Researcher: The target is a Cupin 2 conserved barrel domain-containing protein from an uncultured archaeon.

Target sequence: MVVKNVEKVWGREEWLVNEPEYCAKYLYVNQGACCSMHCHPRKKETFCWVKGDLTVEIDRIPYALTKGIEPLTIMPGINHQFYGKGEENVILEVSTHHEDSDVVRLNESKSG

Starting binder: MKFTKKEREAIKRFFILAAKRAGVSLSEKELEKIAERLIERIPKLSSEERKEMMKYFYENEEKWKNQ

This is the structural model for those sequences.
């Protein structure tokens, strides 16, 4: 059962759980869309590929997130941004607790 | 989308490893319950996409066991 659905300029999030100890989400990223370049001061997260073809910039270095590519772990405070290249792109995010205030954004998200 | 018992177990093992890598401090039993939600909500996939996702989970589980 989905706890929460969040619409974004770049796509949407399906929150599966967000408890004090953990959080898990599916991130649906539209083709050509990206989130803001941002970091989370407290949250540690791992991005796992499910479908599609994405680029994730982490600490200014672009990484592919697609079949055959290991999940990407992002430490607290590290700036990152995902970008959807495929027609349909899905990331499984597994992390510590999510708070909306736990974000520092450097720019704005873009639709595809 | 329905997964076989073997596929479901592989998805659960992958999720548990991913959670540990993300620093999630829960028992494997608790993580298995969360994995059921994950499996229920996996997006609709073609037969080929399903095979590629399962291959991804199997390969990364194997790699992480050897780290």
């Amino acid at each position: 059962m989905v706890v929460k659905n969040v619409e974004k300029v770049w796509g949407r999030e399906e929150w599966l759980v967000n408890e004090p100890e953990y959080c898990a989400k599916y991130l649906y990223v539209n083709q050509g869309a990206c989130c803001s370049m941002h970091c989370h001061p407290r949250k540690k997260e791992t991005f796992c590929w499910v479908k599609g073809d994405l680029t994730v910039e982490i600490d200014r270095i672009p990484y592919a997130l697609t079949k055959g590519i290991e999940p990407l772990t992002i430490m607290p405070g590290i700036n990152h941004q995902f970008y959807g290249k495929g027609e349909e792109n899905v990331i499984l995010e597994v992390s510590t607790h999510h708070e909306d205030s736990d974000v520092v954004r450097l720019n704005e998200s873009k639709s595809g | 989308m329905k997964f076989t018992k073997k596929e479901r177990e592989a998805i659960k093992r992958f999720f548990i490893l991913a959670a540990k890598r993300a620093g999630v401090s829960l028992s494997e039993k608790e993580l298995e319950k969360i994995a059921e939600r994950l499996i229920e909500r996996i997006p609709k996939l073609s037969s080929e996409e399903r095979k590629e996702m399962m291959k991804y989970f199997y390969e990364n589980e194997e790699k992480w066991k050897n780290q």

Modeller: Every structure and outcome here comes from computation, not from measurement.

Researcher: F14W with R21T: good idea or bad idea for predicted binding?

Modeller: Bad idea; predicted binding drops sharply. In the starting design, our first template, binder Phe14 rests against target Cys48 and Pro71, and Arg21's backbone hydrogen-bonds to target Lys44. The variant has no reliable placement. Tryptophan may be too bulky there, but either mutation could be responsible.

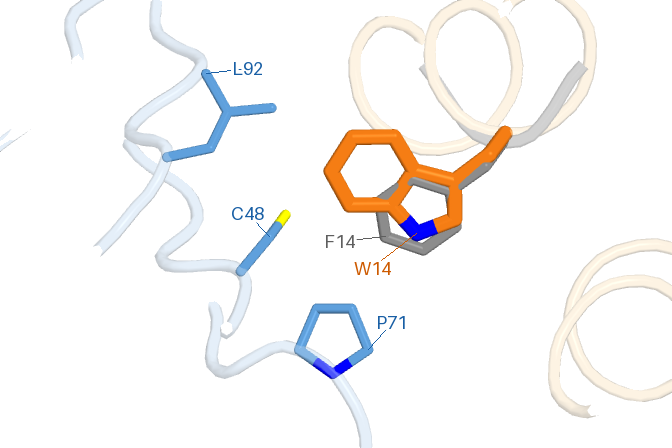
F14W near target Cys48, Pro71 and Leu92, with the old side chain gray, the new one orange and target residues blue. Here and below, any dashes link polar atoms that lie close in one sampled model; some don't hold up in repeat predictions, and the text doesn't count them.

Researcher: With R21Q and R37E, is predicted binding stronger or weaker?

Modeller: Weaker. Binder Gln21 keeps the backbone bond and adds a hydrogen bond to target Thr73. In the binder's second helix, though, Arg37 hydrogen-bonded to the backbone of target Leu16, while Glu37 only lies against target Met1. Glutamate cannot donate that bond, which may explain the loss.

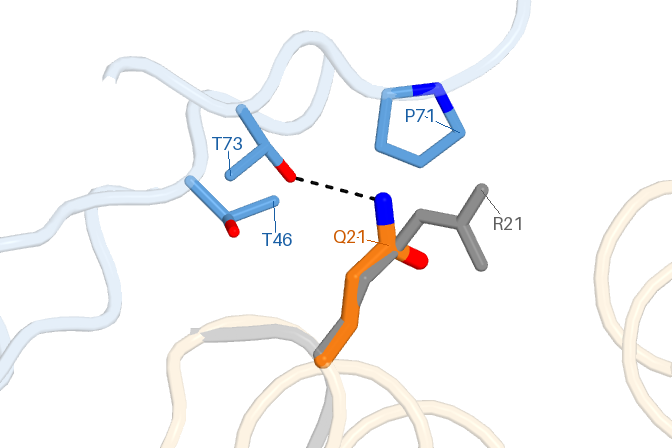
R21Q with target Thr46, Pro71 and Thr73.

Researcher: I need a design at least as good as the template. Does L26K with E52D clear that bar?

Modeller: Yes, it is predicted to surpass it, and becomes the template. In the binder's first loop, Lys26 keeps leucine's packing on target Glu21 and Tyr22 and adds a salt bridge to Glu21. In the third helix, Asp52 stays against target Trp49 and Lys67 and now bridges to that lysine. Binder Lys44 also gains a backbone hydrogen bond to target Lys51. Better charge pairing probably helps, though the credit can't be divided.

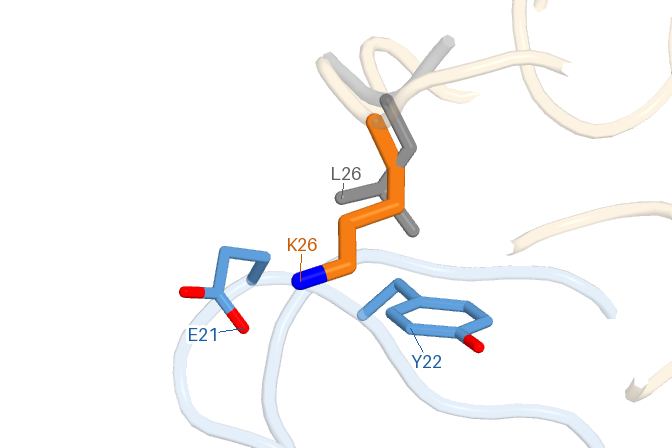
L26K with target Glu21 and Tyr22.

Researcher: Is D52E with K65E a good idea?

Modeller: No, predicted binding falls. Binder Glu52 keeps the packing but loses the bridge to target Lys67, and the Lys44 backbone bond goes too. Binder position 65 has no lasting contact either way. The lost bonds may matter, but I can't blame Glu52 alone.

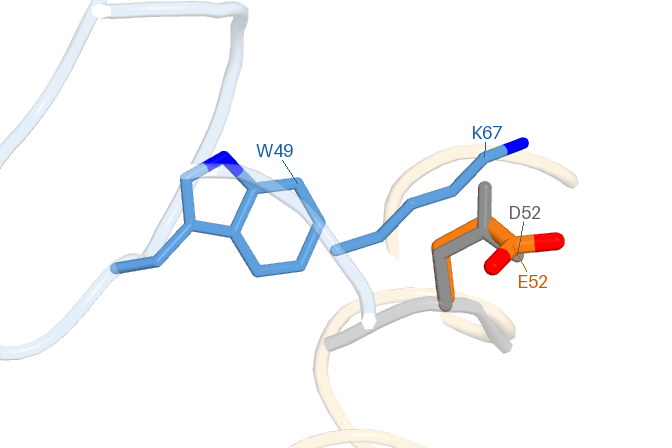
D52E with target Trp49 and Lys67.

Researcher: F15L and L45F: stronger or weaker?

Modeller: Much weaker, as modelled. Binder Phe15 covered target Ala24 and Val94, whereas leucine only grazes Leu92. In the binder's second loop, Leu45 lay along target Lys51, and phenylalanine shifts to Val50. Binder Arg37 also lets go of target Leu16. Both positions stay hydrophobic, so shape seems to matter.

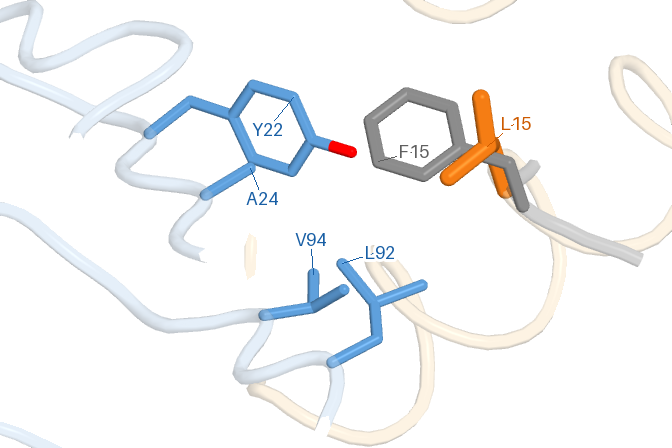
F15L with target Tyr22, Ala24, Leu92 and Val94.

Researcher: Does a design with A22Y, K26I, I42L and E49W measure up to the template?

Modeller: No, it is predicted to fall far short, and has no dependable docking. In the template, binder Ala22 sits against target Val94, Ile42 skims target Tyr26, and Lys26 and Glu49 bridge to target Glu21 and Lys51. Losing those charges could hurt, as could a large ring replacing alanine.

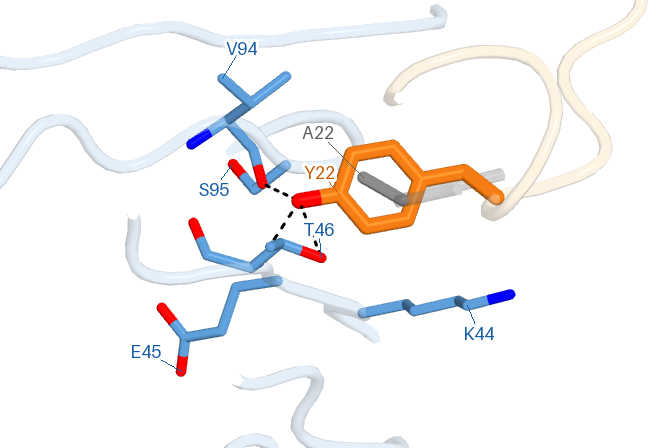
A22Y with target Lys44, Glu45, Thr46, Val94 and Ser95.

Researcher: How about A22V, L31I, R37E and E49I: good idea or bad?

Modeller: Bad; computed affinity plunges, and the binder finds no clear position. Binder Ala22 and Leu31, which touched target Val94 and Tyr22, become beta-branched residues, which helices tend to dislike. The side chains that bonded to target Leu16 and Lys51 are gone as well. No single cause stands out.

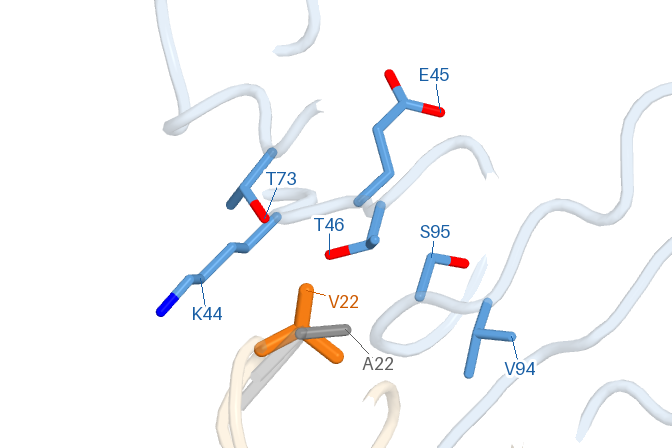
A22V laid onto the earlier design's pose, with target Lys44, Glu45, Thr46, Thr73, Val94 and Ser95.

Researcher: Which word fits R21I with L45K, stronger or weaker?

Modeller: Weaker by far in the prediction, with no trustworthy pose. Binder Arg21 bonded through its backbone, which isoleucine could in principle do too. Lys45 puts a positive charge where leucine lay against target Lys51, so repulsion is one possibility.

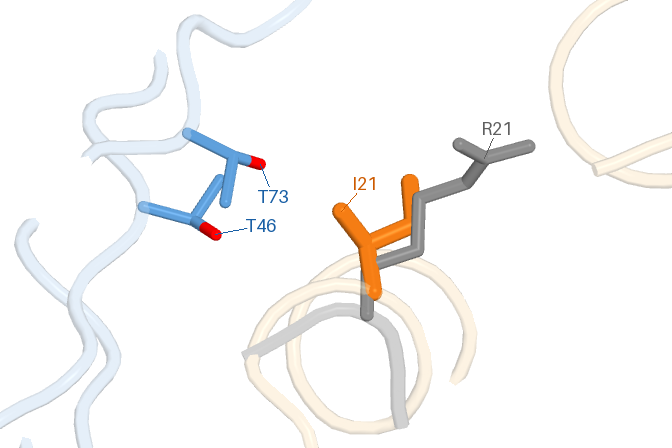
R21I with target Thr46 and Thr73.

Researcher: Is R21Q with I42L at least as good as the template?

Modeller: Yes, it is predicted to be better, and both mutations carry forward. Binder Gln21 again adds a hydrogen bond to target Thr73, and Leu42 settles against target Tyr26, which isoleucine only brushed. Binder Ala22 shifts from target Val94 to Glu45. Since R21Q appears in this gain, R37E looks the likelier cause of that earlier pair's decline.

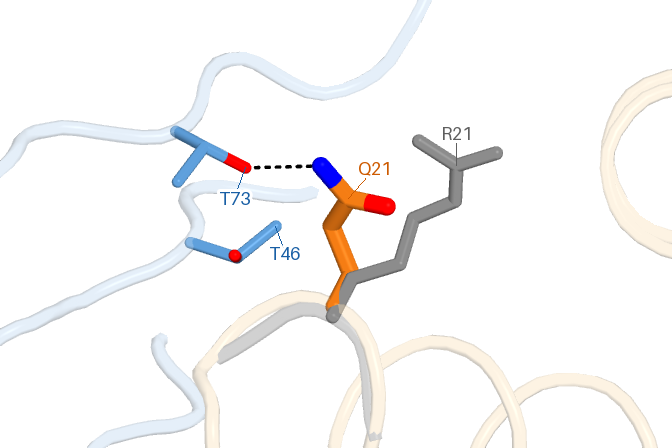
R21Q with target Thr46 and Thr73.

Researcher: F15W with E49Y: good or bad for binding?

Modeller: Bad; predicted binding drops steeply, and the complex is too uncertain to read. Tryptophan may not fit where binder Phe15 meets target Ala24 and Val94, and tyrosine cannot replace the salt bridge from binder Glu49 to target Lys51.

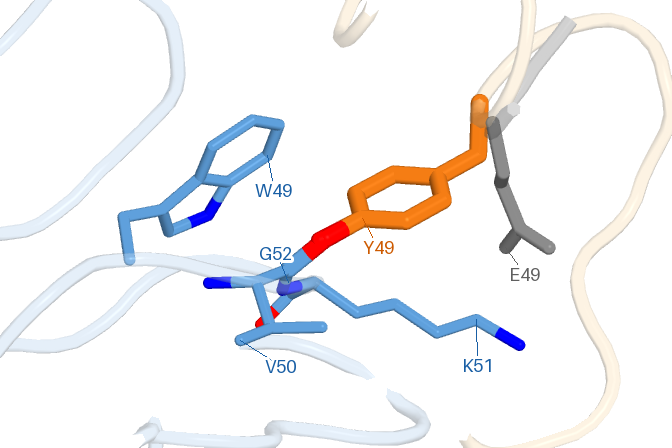
E49Y with target Trp49, Val50, Lys51 and Gly52.

Researcher: Do D52E and Y56F make binding stronger or weaker?

Modeller: Far weaker, by prediction. In the binder's third helix, Tyr56 hydrogen-bonded to the backbones of target Trp49 and Ile69. Phenylalanine still touches both, but lacks the hydroxyl for those bonds and loses target Cys48 and Pro71. Binder Glu52 loses target Trp49 and the Lys67 bridge. I suspect the hydroxyl, since the earlier D52E design fell less.

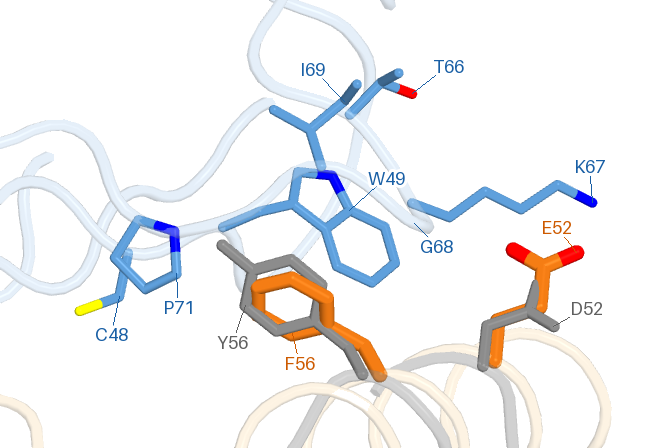
Y56F and D52E with target Cys48, Trp49, Thr66, Lys67, Gly68, Ile69 and Pro71.

Researcher: Does A10I, A35G, K55E and F57Q clear the template's bar?

Modeller: Yes, this design is predicted to surpass it and becomes the template. These binder positions all lie in helices, and only Phe57 had even a faint contact, with target Trp49. None of the new residues holds the target, and binder Gln21 loses its bond to target Thr73. The contacts don't explain the gain.

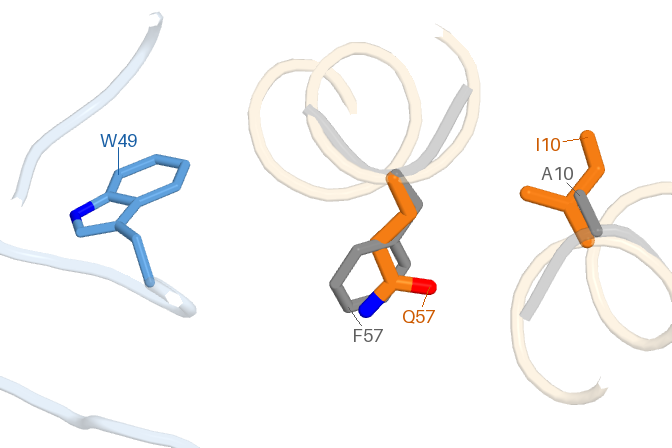
F57Q and A10I, with target Trp49.

Researcher: S25K with Y58L: good idea or bad idea?

Modeller: Neither, really. Predicted binding holds steady, so the template stays. Binder Lys25, in the first loop, just reaches target Glu21, which serine did not, but forms no salt bridge. Binder position 58 stays clear of the target.

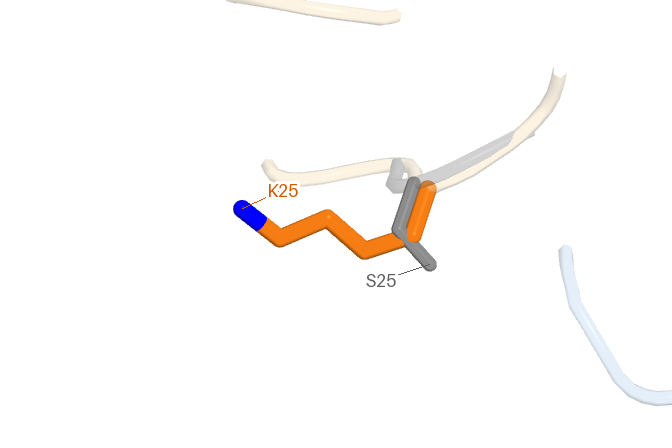
S25K, with no target residue close enough to draw.

Researcher: Stronger or weaker with L45R and W64Y?

Modeller: Much weaker in the model, with no settled binding mode. Binder Leu45 lay against target Lys51, and Trp64, near the binder's end, against target Pro71. Arginine may repel the lysine, and tyrosine offers the proline a smaller ring.

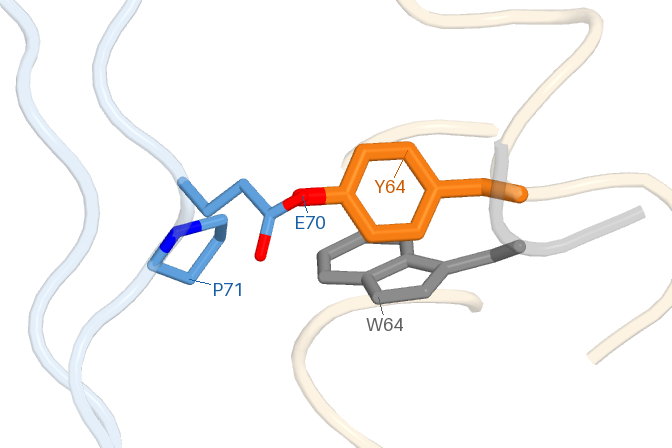
W64Y with target Glu70 and Pro71.

Researcher: Does F15V with N60G at least match the template?

Modeller: No, its predicted binding falls short. Binder Val15 loses phenylalanine's hold on target Tyr22, Ala24 and Val94, and Gly60 loses asparagine's on target Pro71. The bridges from binder Lys26 to target Glu19 and binder Lys63 to target Glu70 also vanish. The smaller residues probably leave gaps that new contacts from binder Ala18 and Gln21 don't offset.

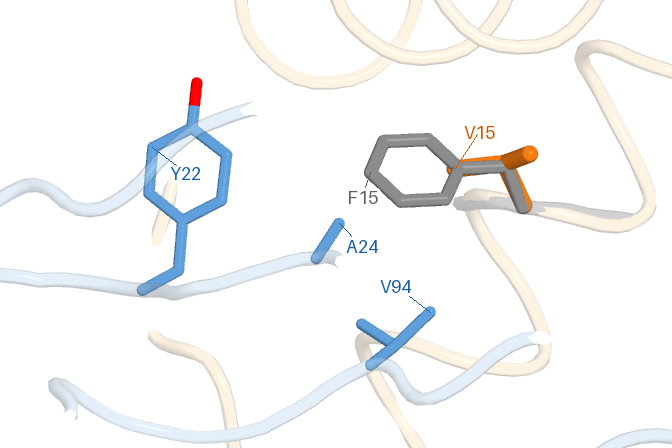
F15V with target Tyr22, Ala24 and Val94.

Researcher: Is I10V with L42I a good idea?

Modeller: It makes little difference to predicted binding, and the template stays. Binder position 10 remains off the interface, Ile42 only skims target Tyr26, and binder Ala18 picks up target Val94. Leucine's closer packing seems dispensable here.

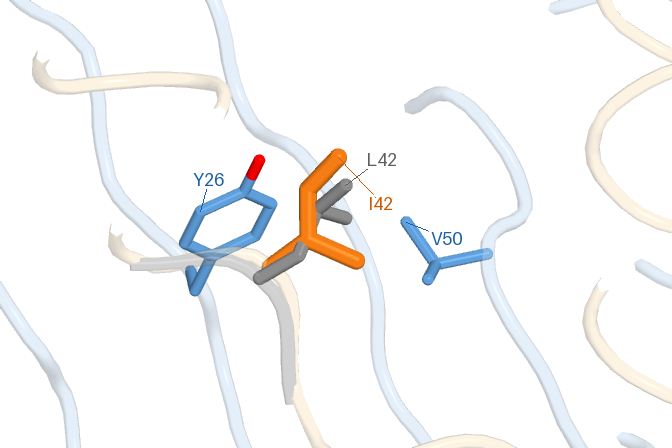
L42I with target Tyr26 and Val50.

Researcher: I39V, E40S, K51R and D52E: stronger or weaker?

Modeller: Neither; the predictions are about equal, so none is kept. Binder positions 39, 40 and 51 have no lasting target contact before or after. This time binder Glu52 keeps both the packing and the bridge to target Lys67, suggesting that either acid can serve when that pair forms.

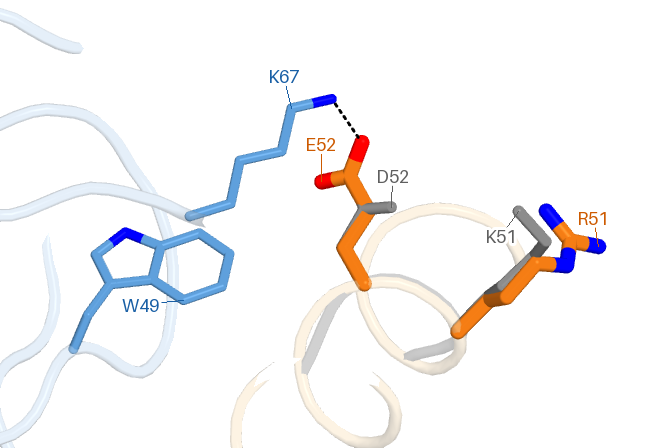
D52E and K51R with target Trp49 and Lys67.

Researcher: Does L45Q with E49Y clear the bar?

Modeller: No, it is predicted to fall far below it, and its placement is unresolved. Binder Leu45 and Glu49 both engaged target Lys51, through packing and charge respectively. Removing both plausibly leaves that lysine without a partner.

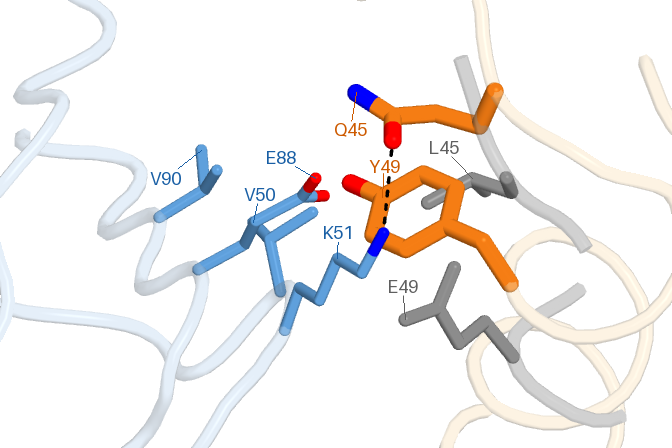
E49Y and L45Q with target Val50, Lys51, Glu88 and Val90.

Researcher: Which design is best overall?

Modeller: The template carrying A10I, R21Q, L26K, A35G, I42L, E52D, K55E and F57Q. It is predicted to bind far better than the start, with a confidently modelled interface.

Its sequence: MKFTKKEREIIKRFFILAAKQAGVSKSEKELEKIGERLIERLPKLSSEERKDMMEYQYENEEKWKNQ

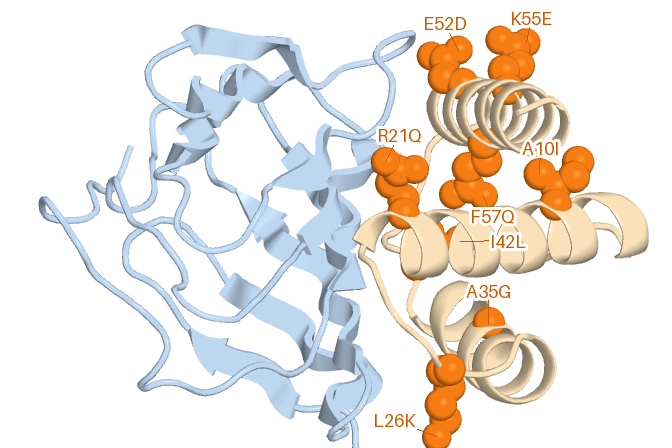
The final complex, target pale blue and binder pale orange, with side chains that differ from the start as orange spheres.

Researcher: What does this target want from a binder?

Modeller: The predictions favor close hydrophobic packing on its strands and neighboring loops. Binder Phe14 covers target Cys48 and Pro71, Phe15 covers Tyr22, Ala24 and Val94, and Pro43 meets Tyr28, Val50 and Val90. Binder Trp64 adds a ring against target Pro71, and position 22 does best small.

They also favor specific polar partners: binder Arg37 and Tyr56 for the target backbone, Arg41 for target Glu14, Lys26 for target Glu19 and Glu21, and Lys63 for target Glu70. Target Lys67 suits an acid at binder position 52, and target Lys51 suits binder Leu45 together with Glu49.

The changes to avoid, going by the predictions, are resizing binder Phe14 or Phe15, enlarging Ala22, reversing Arg37's charge, removing Tyr56's hydroxyl, and replacing Leu45 or Glu49. Those mutations all came with others, so each warning is an inference, best supported at positions 15, 45 and 49, where several different replacements fared poorly.